# Swaps in a nanobody against a winged helix protein

The target was a winged helix DNA-binding protein from Bacillota, possibly a single domain of it. The site was a mostly helical surface mixing charged and hydrophobic side chains, and the binder was a 113-residue nanobody. All structures and outcomes here were computed, and none was measured.

Target sequence: MNELNEQILDAWIQLTTAINNERIVSEMPLNEALICRMLYHNKERNITATDLCGWTKMQKSQMNRTLISMEQKGWIHRQRSEKDKRQIFIVLNEDKMILYREQHEHILSIVNKLVDRIGEENANQALKLFNLIAQIAGEEIV

Starting nanobody: DVQLQASGGGSVQAGGSLRLSCVASQNIDIFSVFGWYRQVPGSQRERVALIGKKGTAAAGSVEGRFTISRDNAKNSIYLQMNNLKPEDSAVYYCRALHDGDYWGQGTQVTVSS

Folding the sequences together gives this model.
Amino acid sequence: MNELNEQILDAWIQLTTAINNERIVSEMPLNEALICRMLYHNKERNITATDLCGWTKMQKSQMNRTLISMEQKGWIHRQRSEKDKRQIFIVLNEDKMILYREQHEHILSIVNKLVDRIGEENANQALKLFNLIAQIAGEEIV
Amino acid sequence: DVQLQASGGGSVQAGGSLRLSCVASQNIDIFSVFGWYRQVPGSQRERVALIGKKGTAAAGSVEGRFTISRDNAKNSIYLQMNNLKPEDSAVYYCRALHDGDYWGQGTQVTVSS
């Protein structure tokens, strides 16, 4: 029991470290990359900081500081709602979408090589386990 | 399987211009992103310019001097380099991103002062 838990922790740390080291081509911190991903894949919607908090599991104060940093770097801008001028939307800047796309495609090429090496059956099982683990982790964070 | 052939490099004096070309072995309409990158020996490759279906981006150090463009009919991506400086000397590589990650063989650019 204790030994299995230590082995899982070791494997998780080793995987995370390997992924972080391969992010040498990544230009942004993980929190900012996650926000860019949410904004990019939901660009058909009006997106608020509250939406981003829900999707990323970040606390409001952390989100606000991160958004200020991203705005200063030119990744996002804020847009006031025409319907309700107190409501503010977060928008990914068009000139930054191509930079996000380059990084995204590079990461997908690495994932594609991984899937080729482990095989489709194993990749499908890993997908099921990753989704289950993510769901449980989301429920257990109190 | 995509092959990229880069060309157009050479020697030029500071202030001069060069135009790099990258020809793809397949129709480039389907690619998400093309890019030009450069590398000085002993350093990592650095992004110079990107072109997607809708837009472009350029590194700050070359902004206003280098322009990336594409010609779908010729399956080609270009880098127009104006007002060249000695620090622009490097091997320039084109890259295509789609279902995979493909690199050209590179073309040497040398700018003398």
């Amino acid at each position: 029991m204790n030994e299995l838990n230590e082995q899982i922790l070791d494997a998780w740390i080793q995987l995370t470290t390997a992924i972080n080291n391969e992010r040498i081509v990544s230009e942004m911190p993980l929190n900012e990359a996650l926000i860019c991903r949410m904004l990019y894949h939901n660009k058909e919607r009006n997106i608020t900081a509250t939406d981003l908090c829900g999707w990323t599991k970040m606390q409001k104060s952390q989100m606000n500081r991160t958004l200020i940093s991203m705005e200063q770097k030119g990744w996002i801008h804020r847009q006031r709602s025409e319907k309700d001028k107190r409501q503010i939307f977060i928008v990914l800047n068009e000139d930054k979408m191509i930079l996000y796309r380059e990084q995204h495609e590079h990461i997908l090429s690495i994932v594609n090589k991984l899937v080729d090496r482990i095989g489709e059956e194993n990749a499908n099982q890993a997908l099921k386990l990753f989704n289950l683990i993510a769901q449980i982790a989301g429920e257990e964070i109190v | 399987d995509v092959q990229l052939q880069a060309s157009g490099g050479g020697s030029v004096q500071a202030g001069g211009s060069l135009r790099l070309s990258c020809v793809a072995s397949q129709n480039i309409d389907i690619f998400s992103v093309f890019g030009w990158y450069r590398q000085v020996p002993g350093s990592q490759r650095e992004r110079v310019a990107l072109i997607g279906k809708k837009g472009t981006a350029a590194a700050g150090s070359v902004e206003g001097r280098f322009t990336i463009s594409r010609d779908n009919a010729k399956n080609s991506i270009y880098l127009q380099m104006n007002n060249l400086k000695p620090e622009d000397s490097a091997v320039y590589y084109c890259r295509a991103l789609h279902d995979g990650d493909y690199w050209g063989q590179g073309t040497q650019v040398t700018v003398s002062s």

Numbering runs sequentially along each chain, without an antibody scheme. The site centered on the target helix bearing I98, L99, R101, E102, E105 and H106. In the starting model, binder Y37, R47 and R95 converged on target E102, and R47 also paired with target E27. The starting design served as the first lead.

## I51N and D99G

Binder I51 in CDR2 grazed target I98, and D99 in CDR3 grazed target N112. In simulations of the complex, this mutant was predicted to bind more favorably than the start, and it became the current lead.

N51 stayed peripheral, while G99 formed a backbone hydrogen bond to N112. Binder S32 traded packing against target R101 for a hydrogen bond to it. Glycine may have let the loop settle closer, though neither swap was tested alone.

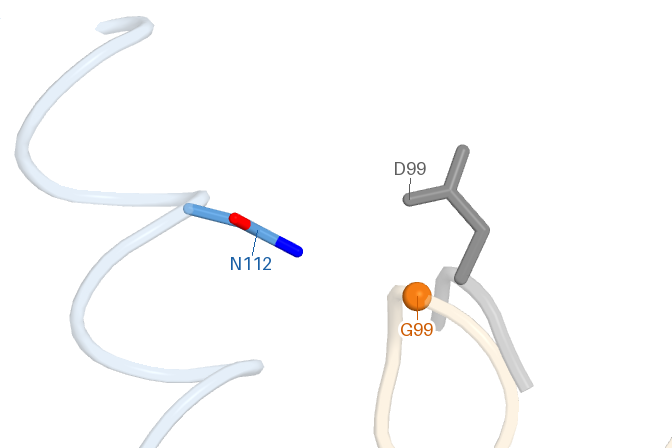
D99G beside target N112, with the old side chain gray, the new one orange and target residues blue. Only one of the repeated predictions is pictured each time, with dashes for its possible hydrogen bonds; only those that persist from model to model count as bonds in the text.

## K54R, H98N, G99S and G100H

Binder K54 lay against target M97, I98 and R101, close to the like-charged K43. In CDR3, H98 and G100 skimmed target E105 and S109 respectively, and G99 bonded to N112. The predicted verdict was neutral, and the lead stayed.

R54 kept a positive charge near K43, and N98 remained marginal. The S99 backbone bonded to E105, while H100 took over the bond to N112. The contacts seemed to have been reshuffled with no net benefit.

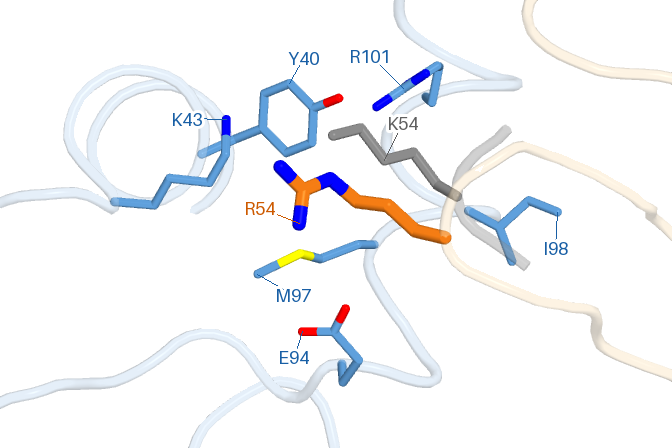
K54R among target Y40, K43, M97, I98 and R101.

## L50R, R95L, H98Y and D101P

Binder L50 rested on target I98 and E102, and H98 brushed E105. Binder R95 formed a salt bridge with E102 and, like D101, hydrogen-bonded to target H106. My read of the prediction was a large loss in affinity, and the swaps were dropped.

No reliable pose emerged. Removing the salt bridge and putting a charge against I98 were both plausible causes, but they could not be separated from the other changes.

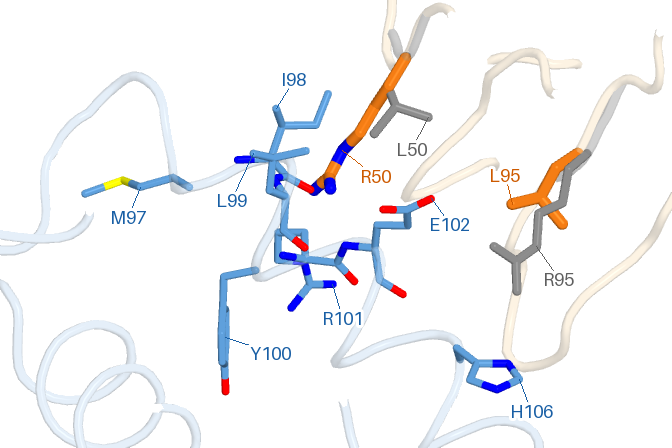
L50R and R95L laid onto the earlier pose, near target I98, L99, E102 and H106.

## T56I

Binder T56 in CDR2 made only glancing contact with target I98. The predicted outcome was no real change in affinity, so threonine stayed.

I56 nestled against I98 and R101. That extra contact brought no clear reward, for reasons the contacts did not reveal.

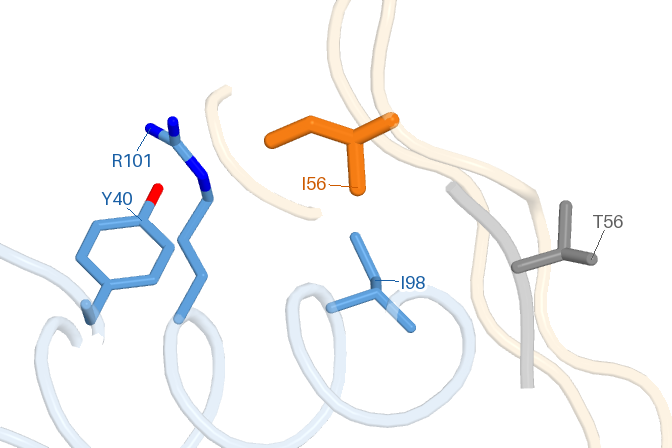
T56I near target Y40, I98 and R101, with the old binder laid onto the new pose.

## H98W

Binder H98 sat at the fringe of target E105. In simulations, the mutant was predicted to bind far less favorably than the current lead, and it was set aside.

The complex could not be modelled with confidence. Since asparagine had been tolerated here, tryptophan's bulk may have disturbed CDR3, although so slight an original contact explained little.

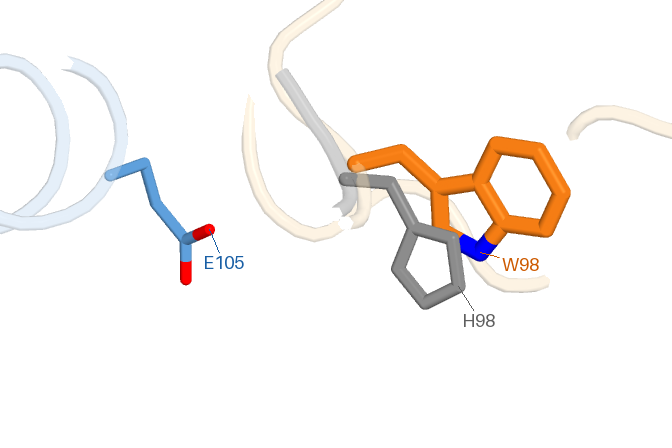
H98W laid onto the earlier pose, beside target E105.

## L50Y

Binder L50 lay against target I98 and E102, near the middle of the interface. The computed verdict was strongly unfavorable, and leucine was kept.

The mutant found no dependable placement. A rigid aromatic ring probably did not fit the space that leucine filled against the helix.

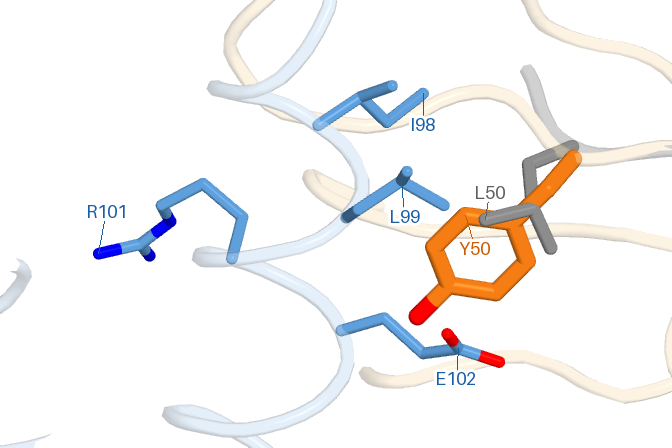
L50Y laid onto the earlier pose, with target I98, L99, R101 and E102.

## V33W

Binder V33 in CDR1 was tucked against target R101 and E102. I read the prediction as a steep drop in affinity, so valine remained.

The model gave no trustworthy arrangement. Tryptophan is much larger than valine and likely held the nanobody away from the helix.

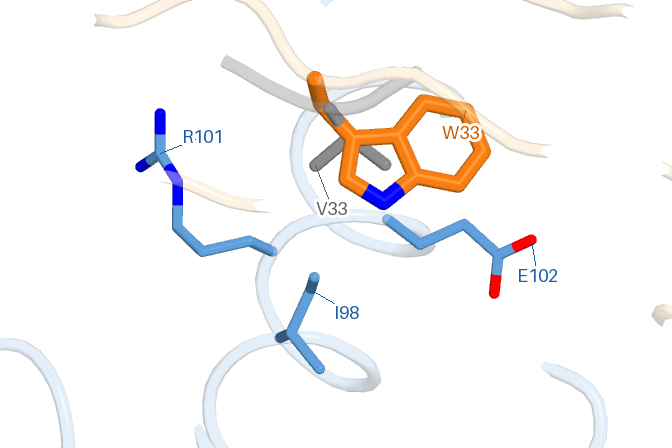
V33W laid onto the earlier pose, with target I98, R101 and E102.

## L97H

Binder L97 in CDR3 leaned on target E102 and E105. The predicted outcome was a large loss of affinity, and the lead was unchanged.

No convincing pose was found. Histidine might seem a good partner for glutamates, but leucine probably fitted against their nonpolar stems in a way that a flat, polar ring could not.

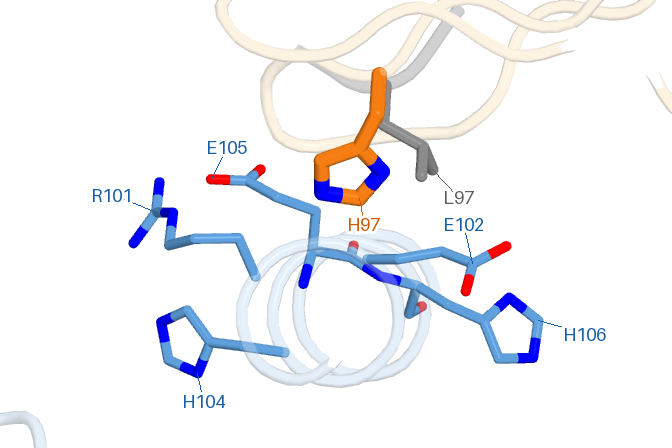
L97H laid onto the earlier pose, near target E102, E105 and H106.

## G55K, A57F, R95E and D101S

Binder G55 and A57 lightly met target I98, with A57 also reaching L99. Binder R95 paired with target E102, and both R95 and D101 bonded to H106. Modelled binding was far less favorable than for the current lead, and none of the swaps was kept.

The binding geometry was left unresolved. R95E would have set a negative charge against E102, a likely liability, though the larger CDR2 side chains or D101S could also have contributed.

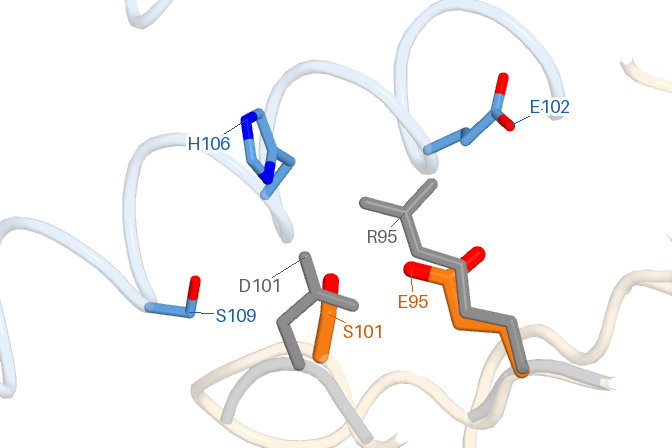
R95E and D101S laid onto the earlier pose, with target E102, H106 and S109.

## G52L

Binder G52 in CDR2 just reached target I98. The modelled verdict was sharply unfavorable, so glycine stayed.

This mutant also lacked a credible pose. There may have been no room for a side chain, or the loop may have needed a backbone shape that glycine adopts more easily.

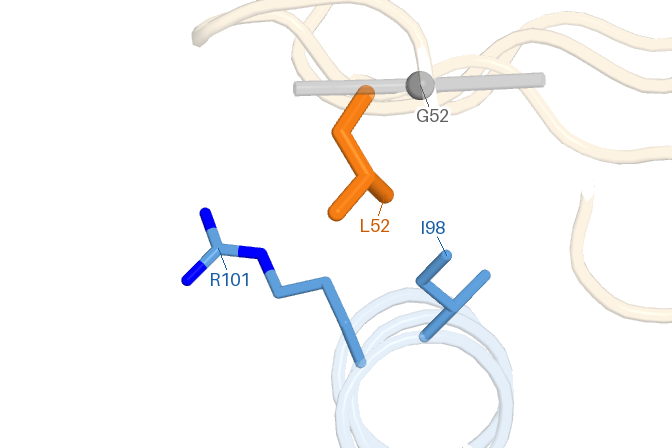
G52L near target I98 and R101.

## K54D

Binder K54 lay along target M97, I98 and R101, its positive charge near K43. My read of the prediction was a gain in affinity, and this mutant became the current lead.

D54 formed a salt bridge with R101 and a hydrogen bond to target Y40, while resting against Y40, M97 and I98. Binder S32 lost its bond to R101. Reversing the charge apparently turned repulsion into attraction, consistent with the lack of progress in the mutant carrying arginine here.

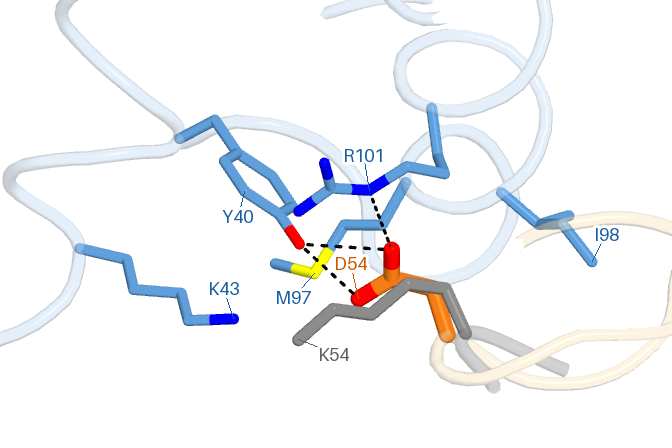
K54D among target Y40, K43, M97, I98 and R101.

## S32Y, A58Y, H98N and G100N

Binder S32 touched and hydrogen-bonded to target E105, while A58 had no lasting target contact. Binder H98 and G100 skimmed E105 and S109 respectively. The predicted outcome was a gain of affinity, and all four swaps entered the current lead.

Y32 gave up the hydrogen bond but lay against R101 and E105. Y58 made no consistent contact, and N98 and N100 stayed peripheral. Elsewhere, binder V33 reached target I98, and the G99 backbone added a bond to E105. The tyrosine ring may have suited the long stems of R101 and E105, but no swap was isolated.

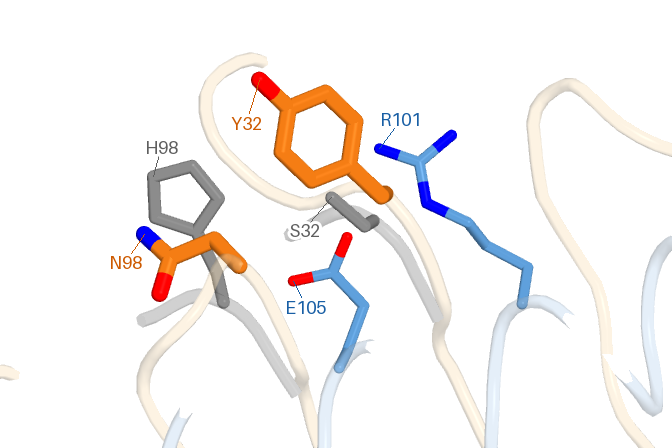
S32Y and H98N beside target R101 and E105.

## G52A and T56S

Binder G52 and T56 both brushed target I98. In simulations, the mutant was predicted to bind far less favorably than the current lead, and it was discarded.

A52 pressed against I98, and S56 remained marginal. Binder V33 lost contact with I98, and D54 lost its packing with Y40 and M97. Taken with G52L, this suggested that even a methyl group at position 52 displaced its neighbors, although T56S could not be excluded.

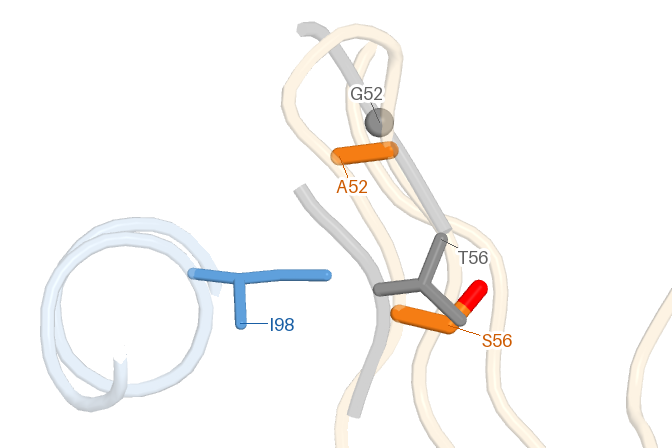
G52A and T56S beside target I98.

## N51Q and D101N

Binder N51 grazed target I98, and D101 hydrogen-bonded to target H106. The computed verdict was neutral, so the lead stood.

Q51 was still peripheral, and N101 only skimmed H106 and S109. The lost hydrogen bond was apparently dispensable in this mutant.

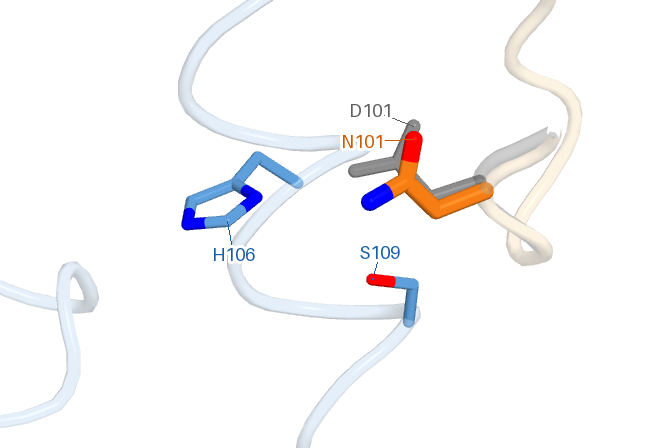
D101N near target H106 and S109.

## Y32L, R95M, L97F and G99S

Binder Y32 covered target R101 and E105, R95 engaged E102 and H106, and L97 lay against E102 and E105. The binder's G99 backbone bonded to E105 and N112. I read the prediction as a major loss in affinity, and the swaps were dropped.

No reliable complex emerged. G99S had been tolerated in an earlier combination, so suspicion fell more on the lost salt bridge and the altered packing at positions 32 and 97.

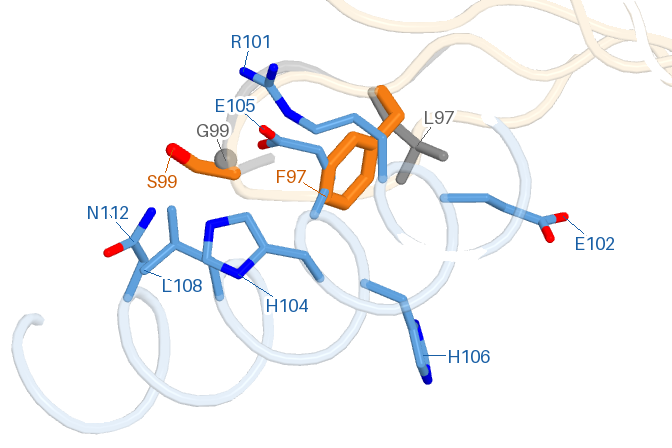
G99S and L97F laid onto the earlier pose, near target E102, E105, H106 and N112.

## D101E

Binder D101 held a hydrogen bond to target H106. The predicted outcome was essentially unchanged affinity, and aspartate stayed.

E101 bonded to both H106 and S109. The added bond may have been offset by the cost of ordering a longer side chain.

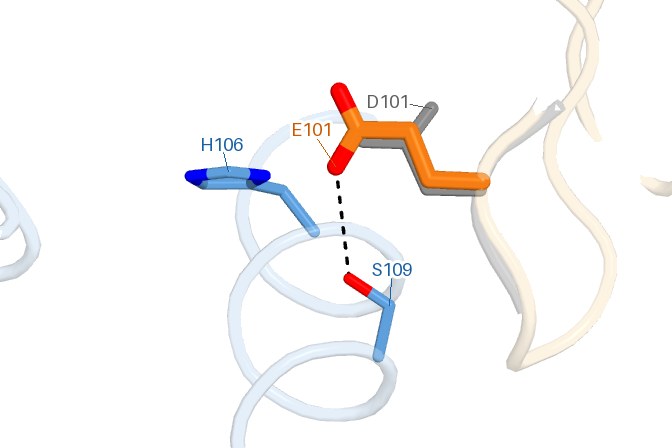
D101E beside target H106 and S109.

## The final design and what the target favors

The best design carried S32Y, I51N, K54D, A58Y, H98N, D99G and G100N. It was predicted to bind far better than the start, with moderate confidence in the modelled interface.

Final nanobody: DVQLQASGGGSVQAGGSLRLSCVASQNIDIFYVFGWYRQVPGSQRERVALNGKDGTAYAGSVEGRFTISRDNAKNSIYLQMNNLKPEDSAVYYCRALNGNDYWGQGTQVTVSS

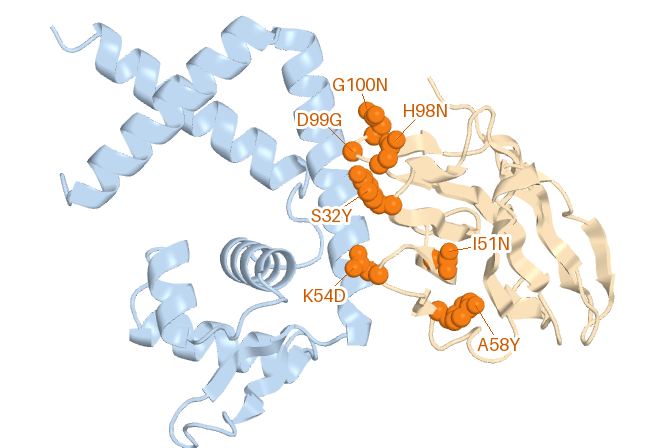
The final complex, with the target pale blue, the binder pale orange and side chains that differ from the start shown as orange spheres.

The predictions favored keeping target E102 surrounded by binder Y37, R47 and R95, a hydrogen-bond donor and positive partners. Y37 and R47 were never varied, and every mutant that replaced R95 fared far worse, though always alongside other swaps. At binder position 54 the predictions favored aspartate, facing target Y40 and R101 near K43, over a positive charge.

Against the helix, the models preferred modest aliphatic side chains at binder V33, L50 and L97, and glycine at 52. Tyrosine at 32 and glycine at 99 made useful-looking contacts, but were supported only in combinations. Positions 56 and 101 tolerated some change, with no predicted gain from extra contacts.

The predictions argued against rings at 33, 50 and 97, tryptophan at 98, and probably any side chain at 52. Overall, they favored matched charges and a close fit over added bulk.